# A nanobody against an ABC transporter ATP-binding protein

The target, an ABC transporter ATP-binding protein from Desulfovibrio: MLRAKDIRAAYGTDEILHGVDIDLHPGEAVALLGPNGSGKTTLLRVLAGSLTPTAGTVHLQDADIRRLSPRERARRVAVLSQRSAAPQGMTALQMVLLGRYPWLGWWGSYSAEDRRIAHEALEETGALSLAARQVSELSGGELQRVALARTLAQQSPVLLLDELAAGLDLARMLELFDLLERRRRAGAALLLVMHDCNLAAQYATRLLGLREGRVLFDGPVRRCFTAENLRALYAVDLHIVPHPRNGLPQALPLRPRGPEYREVSPHDA

The starting nanobody: QLQLVESGGGLVQAGGSMRLSCAASRNVTLMMMGWHRQAPGKQRELVAKIVPELIDYADSVKGRFTISRDNTKNTVYLQMNSLKVEDTAVYYCAALHKVTSAEYWGQGTQVTVSS

A model of the two together, with the target as the first chain:
């Protein structure tokens, strides 16, 4: 579905990605993990075609991304960036309709089908009640749900999603991940930039760890979600335990102890 | 109402360049903006369009014409390079509301390319 090989990328002389390989296949959800500054956003921009790499190639459905028109690219890959602007003068429905631009005719307006798709996308993200609201009046969480609906309305088989759960309470976050699971099972290929490794373990099929512009690990959740890998990625020690209901690994933090402290038995008090 | 006023047309020799401007009376950021042309005895044809998400060109002008916009001035431009006699036409700026289908046209500006 998406294949990137030996990706190097820079801003000016500052190289950010140092030879990154990544593949996305239909029905996969890859969680992209790593500390701030590891190159996650830069990688997402390269995969979307909005940043030209200094070396390496990206293919969407076996087509070199450099040879695709913007419309052809948008039919194959849709991107939700971490921050969305709140444009003046449009409603949430109008913003979602913008996702249908790859399907517009040469000179024409959006069809009834496009409007139906936009309405369904708003419903899926729990934002249908916002349809008539001005985008500039939405909260950060509301805007993110509307931006996700625009991304879904594009109906691209590849979805690149940057921190979609930011600013959402737990219930809404889980609803959105359940939506993404349904899209994955229907054949979508997902790349999810995530902070929460425990959610990644529950909702991703694969983990890709990125640090200092290099891939540290790439593989199935059960193989890659280990104390060693998370230590290499984040420089912290975590205790890994199986989730009691599904056996998927989860990381528990440990409170650090000072150098002069030793364990104090409750019975010594 | 939206009003569109074209400017910048005139006489130019083949191989030359010309820039057309289209001033809108109000904000057009959400609209599909386009340049159409009509040569004598021919049907009007779209040569370039711009929306926030993409820019497209007719095959006959690709690589020679560039459409752009300045939203702070509510203005759309058409830079025409390597002009040919076949580019001689009245050029019209048009705006289309992608949701309501409302359509607005300028009065046109003549471009004449001499050999």

The site combines target loops at Pro87–Met90 and Leu104–Tyr110 with helical residues including Leu98, Tyr101 and Arg115. Numbering is sequential along each chain, and residues are the binder's unless marked as the target's.

All structures are models, and their effects on binding are computed rather than measured. Each candidate is compared with the baseline, the best design so far.

## CDR2 and the target helices

Leu54 rests against target Tyr101, and Ala58 grazes target Trp106. True or false: L54A+A58S leaves predicted binding about equal?

False; it is predicted to weaken. No reliable pose emerges, though shortening Leu54 plausibly costs packing.

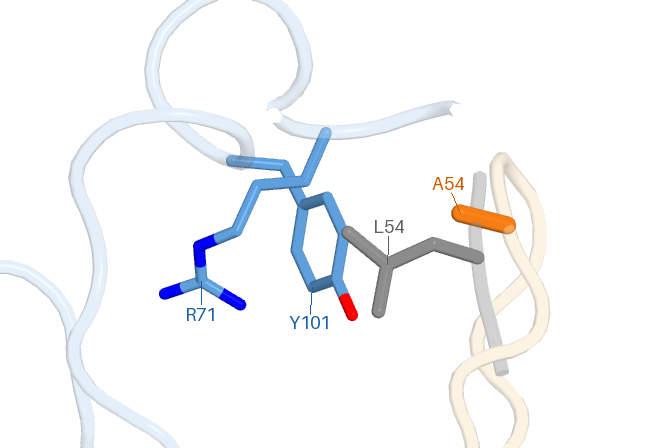
L54A near target Arg71 and Tyr101, with the old side chain gray, the new one orange and target residues blue. Here and below, any dashes link polar atoms that lie close in one sampled model; the text goes by what most predictions agree on, which may be fewer bonds.

Val51 and Pro52 make no consistent contact, while Leu54 meets target Tyr101. Does V51F+P52L+L54F strengthen the modelled hold?

Yes, greatly, and this becomes the baseline. Phe51 and Leu52 reach target Leu98, Leu52 also meets target Met90, and Phe54 stays against target Tyr101. Together they probably bury more hydrophobic surface.

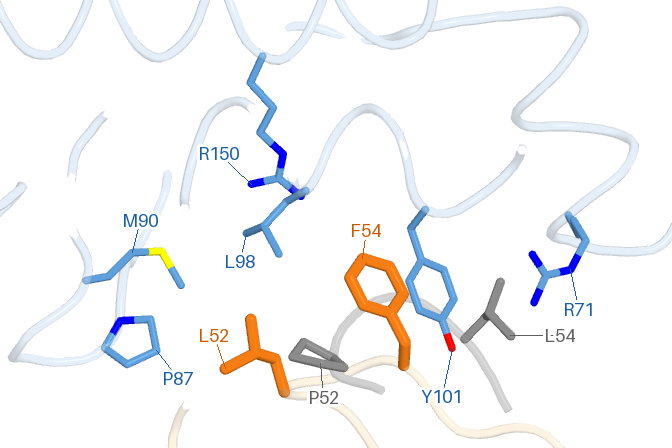
L54F and P52L near target Met90, Leu98 and Tyr101.

## Around the target's tryptophan loop

Lys49 lies against target Trp106 and hydrogen-bonds to its backbone, Leu52 covers target Met90 and Leu98, and Leu96 meets target Trp107 and Gly108. Would K49A+L52G+L96F hurt binding?

Yes, it is predicted to hurt badly. With no dependable pose, lost contacts cannot be separated from possible crowding by Phe96.

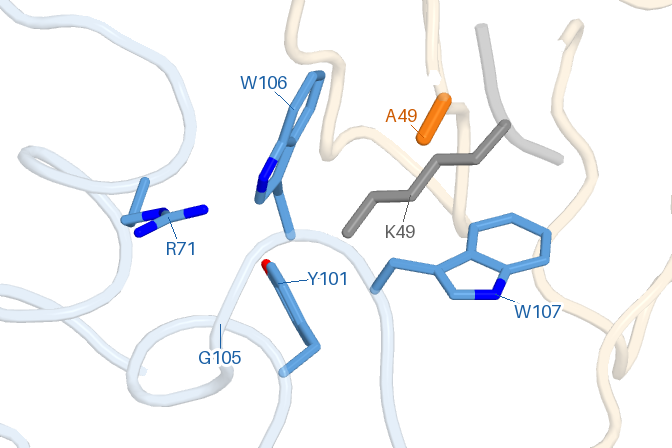
K49A near target Arg71, Gly105 and Trp106.

Is L96Y alone, replacing the leucine against target Trp107 and Gly108, likely to be harmful?

Yes, the predicted loss is large. The complex cannot be modelled confidently, but the ring may be too bulky here.

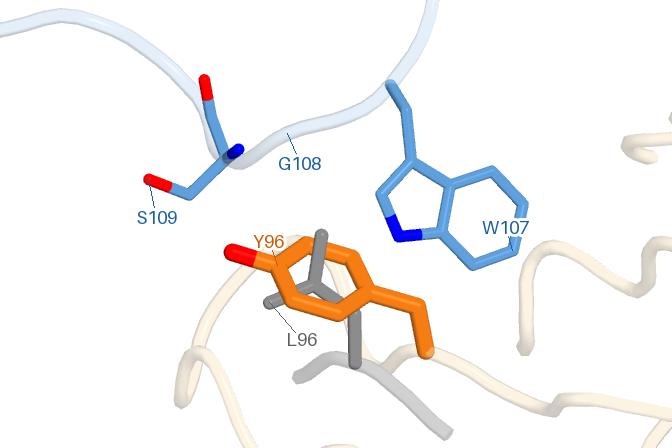
L96Y near target Trp107, Gly108 and Ser109.

Leu30 contacts target Pro87, Gly89 and Met90, Tyr57 skims target Trp106, and Leu96 adjoins target Trp107 and Gly108. What is the expected effect of L30I+Y57R+L96M?

Binding is expected to diminish. Met96 adds target Ser109 and Arg57 stays peripheral, while Ile30 only brushes target Gln88 and Gly89. Looser packing at position 30 may contribute.

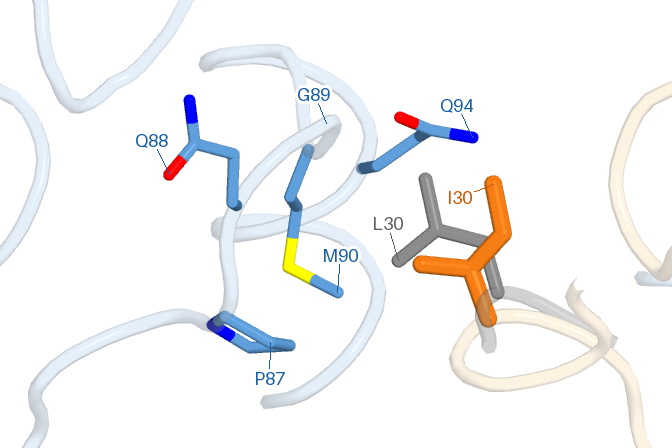
L30I near target Pro87, Gly89 and Met90.

Gly34 grazes target Trp107. Asp56 forms a salt bridge to target Arg71 and a hydrogen bond to target Tyr101, and touches target Trp106. Val99 meets target Tyr110, and its backbone bonds to target Arg115. True or false: G34N+D56S+V99Y should bind about as well as the baseline?

False; predicted binding is far weaker. No trustworthy pose results, so lost charge pairing and added bulk remain only possibilities.

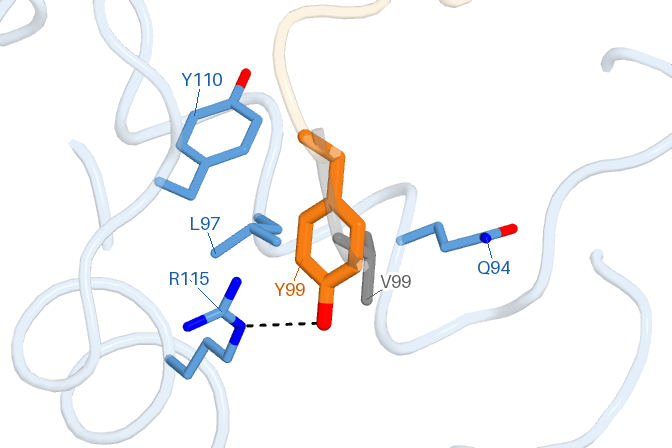
V99Y near target Gln94, Tyr110 and Arg115.

Ala58 scarcely reaches target Trp106. Does A58K strengthen binding?

No, predicted binding stays roughly level, and the baseline stands. Lys58 remains at the margin, which probably explains the tolerance despite contact shifts elsewhere.

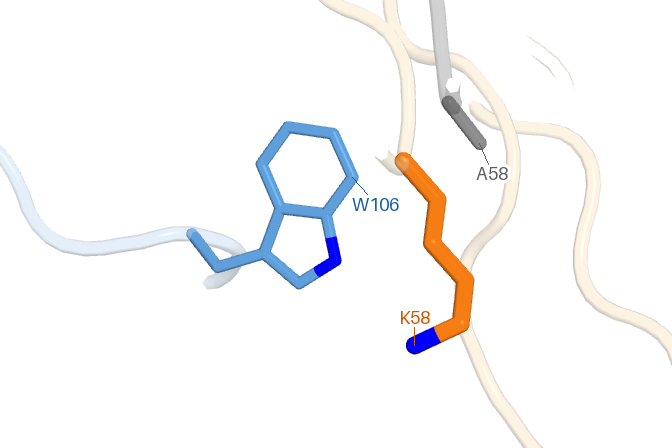
A58K near target Trp106.

## CDR3 and the flanking loops

Lys98 hydrogen-bonds to the backbone of target Gly108 and lies against target Tyr110, sharing a backbone hydrogen bond with it. Ser101 hydrogen-bonds to target Ser109. Would K98V+S101E hurt binding?

No, it is predicted to help, and both mutations carry forward. Val98 keeps the target Tyr110 contacts, while Glu101 both bonds to and packs against target Ser109. A nonpolar residue beside the ring, or less positive charge near target Arg115, could be responsible.

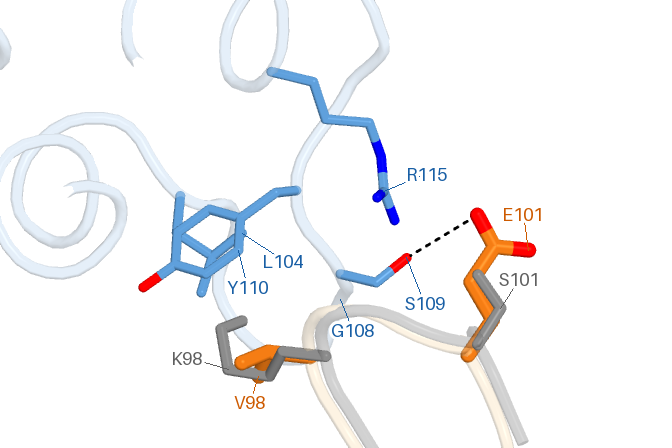
K98V and S101E near target Ser109, Tyr110 and Arg115.

Is E101Y, replacing the glutamate bonded to target Ser109, likely to be harmful?

Yes, likely very harmful. The tyrosine still touches target Ser109 but bonds to the backbone of target Tyr110 instead, and neighbouring residues gain contacts. These changes do not explain the loss.

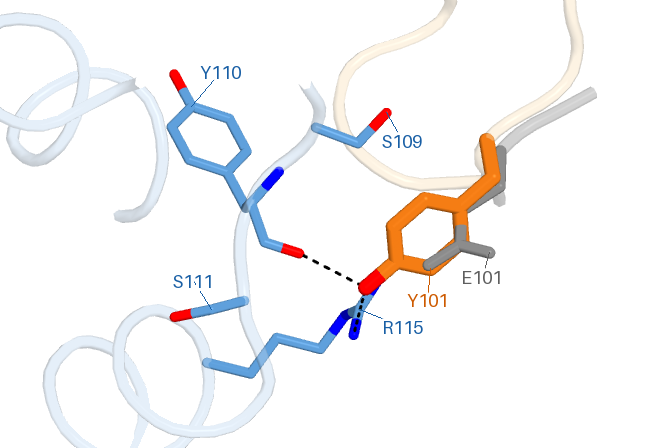
E101Y near target Ser109, Tyr110 and Arg115.

Met31 has no stable contact, Met32 meets target Trp107, and Phe54 meets target Tyr101. What should M31Y+M32L+F54Y do to binding?

It is expected to weaken it. Tyr31 stays unengaged, Leu32 retains target Trp107, and Tyr54 adds target Pro70 and Arg71. Asp56 loses its bond to target Tyr101, but no single cause is isolated.

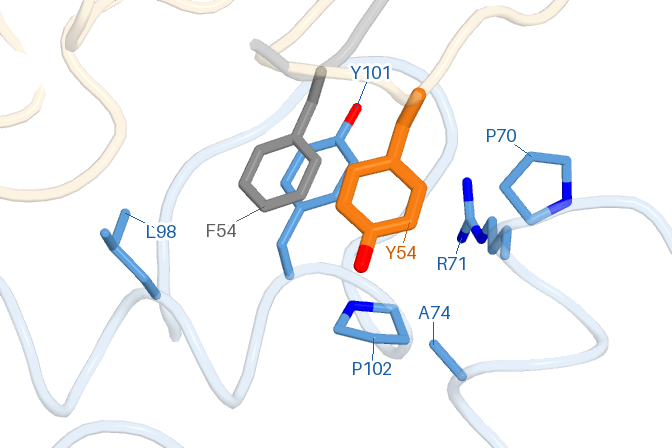
F54Y near target Pro70, Arg71 and Tyr101.

Asp56 bonds to target Tyr101 and touches target Trp106, while Glu101 bonds to target Ser109. True or false: D56L+E101K roughly matches the baseline?

False; modelled binding is far worse. Both positions keep their packing but lose their hydrogen bonds. Removing these negative charges and adding a positive one probably suits the site's arginines poorly.

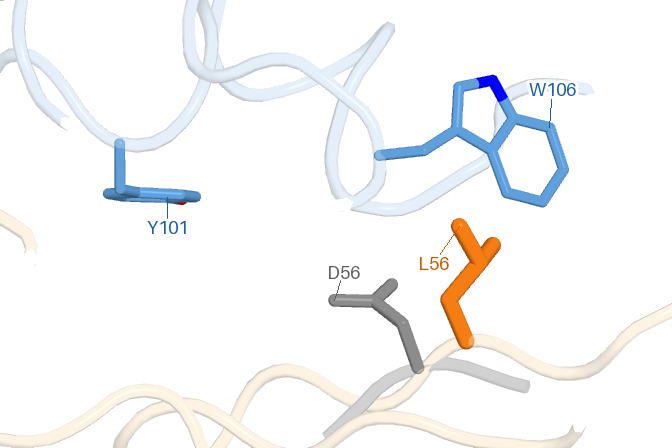
D56L near target Tyr101 and Trp106.

Leu30 touches target Gly89 and Met90, Leu96 touches target Trp107 and Gly108, and Val99 engages target Tyr110 and Arg115. Does L30I+L96I+V99A tighten the hold?

No, predicted binding weakens. Ile96 keeps its partners, but Ile30 loses target Gly89 and Ala99 loses target Tyr110. Thinner packing is a likely cause.

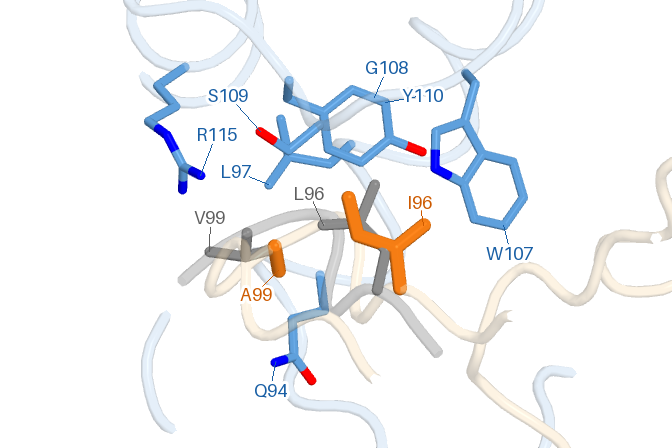
V99A and L96I near target Trp107, Tyr110 and Arg115.

Phe54 sits against target Tyr101, Thr100 has no regular partner, and Glu103 hydrogen-bonds to target Trp107. Would F54Y+T100S+E103D hurt binding?

Yes, it is predicted to hurt. Contacts at positions 54 and 100 are unchanged, but Asp103 loses the bond, perhaps because aspartate is one carbon shorter.

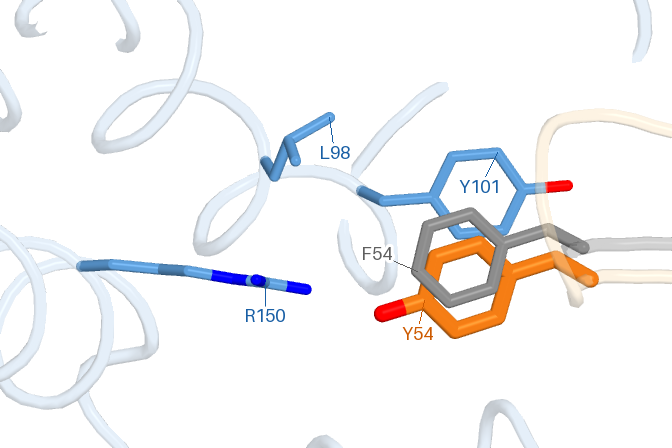
F54Y near target Leu98, Tyr101 and Arg150.

Val98 touches target Tyr110 and pairs with its backbone. Is V98L likely to be harmful?

No, it is likely beneficial and becomes the baseline. The longer leucine keeps those contacts and also reaches target Tyr101 and Leu104. Filling this hydrophobic patch apparently outweighs the hydrogen bonds lost by Asp56 and Glu101, perhaps aided by a new one from the Leu46 backbone to target Trp106.

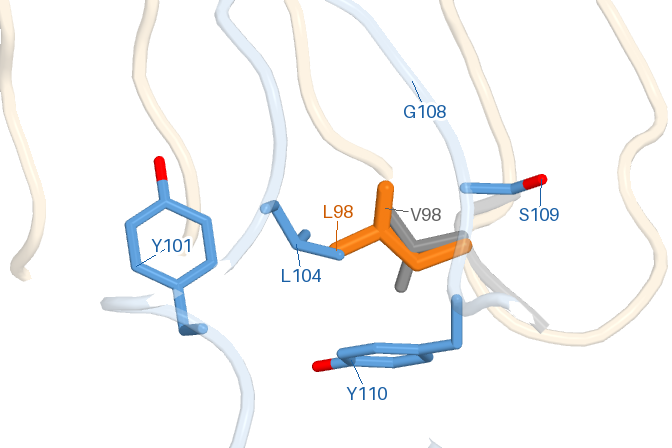
V98L near target Tyr101, Leu104 and Tyr110.

Glu101 now touches target Ser109 and forms a salt bridge with target Arg115. What is the expected effect of E101S?

Little change is expected, and Glu101 stays. Serine hydrogen-bonds to target Ser109, possibly offsetting the lost bridge. This hints that K98V drove the earlier paired gain, although the background differs.

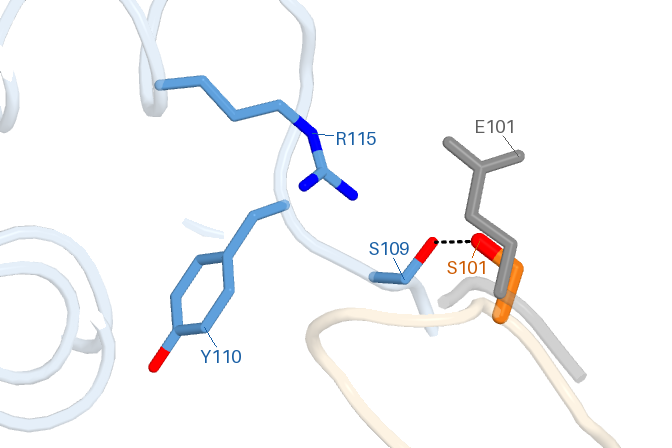
E101S near target Ser109, Tyr110 and Arg115.

The binder's Leu98 spans target Tyr101, Leu104 and Tyr110, Val99 meets target Tyr110, and Glu101 pairs with target Arg115. True or false: L98V+V99E+E101Y should bind about as well as the baseline?

False; predicted binding falls sharply. Val98 retains only target Tyr110, Glu99 shifts to target Gln94 and Leu97, and position 101 loses its salt bridge. The result fits the earlier single mutations, which favor leucine over valine at 98 and disfavor tyrosine at 101.

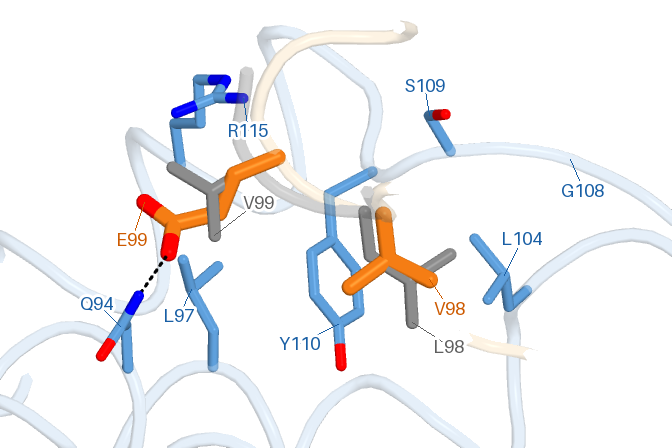
L98V and V99E near target Gln94, Leu104 and Tyr110.

Leu96 still adjoins target Trp107 and Gly108. Does L96W strengthen binding?

No, computed binding is much weaker. Trp96 adds target Ser109 and Tyr110, but the binder's Leu98 and Leu46 lose their backbone hydrogen bonds. The large ring probably pushes the surfaces out of register.

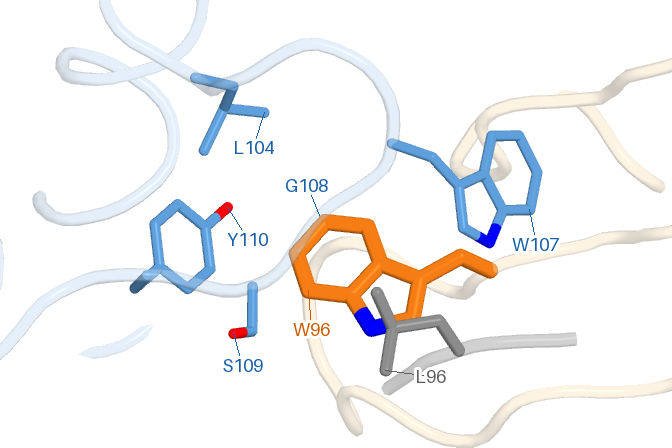
L96W near target Trp107, Gly108 and Tyr110.

## The whole interface

The best design carries V51F+P52L+L54F+K98L+S101E and is predicted to bind far better than the start, with a confidently modelled interface: QLQLVESGGGLVQAGGSMRLSCAASRNVTLMMMGWHRQAPGKQRELVAKIFLEFIDYADSVKGRFTISRDNTKNTVYLQMNSLKVEDTAVYYCAALHLVTEAEYWGQGTQVTVSS

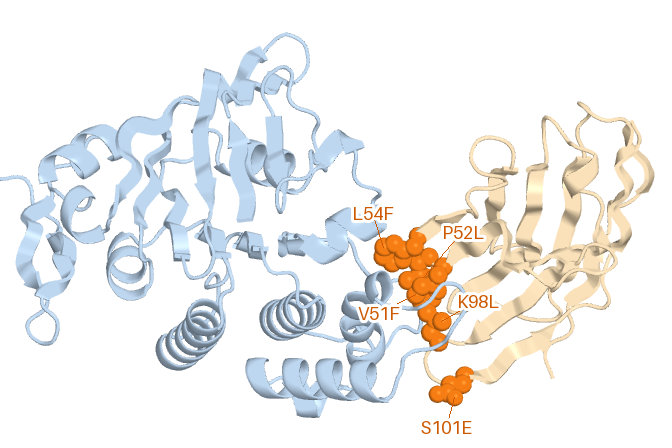
The final complex, with the target pale blue, the binder pale orange and side chains that differ from the start as orange spheres.

The predictions favor hydrophobic coverage of two patches. Phe51, Leu52 and Phe54 work as a group over target Met90, Leu98 and Tyr101. Leucine at binder position 98 spans target Tyr101, Leu104 and Tyr110 while keeping its backbone pairing.

Around target Trp106 and Trp107, the favored design retains packing from Met32, His36, Leu46, Asp56, Ala94 and Leu96, with hydrogen bonds from Lys49 and Glu103. Leu30 and Val99 pack at the flanks. Position 101 accepts glutamate or serine, and position 58 tolerates lysine.

The clearest things to avoid are aromatic rings at 96 and tyrosine at 101, even when they add contacts. Isoleucine at 30, tyrosine at 54, lysine at 101 and replacements of Asp56, Val99 or Glu103 are also suspect, though they appear only in combinations.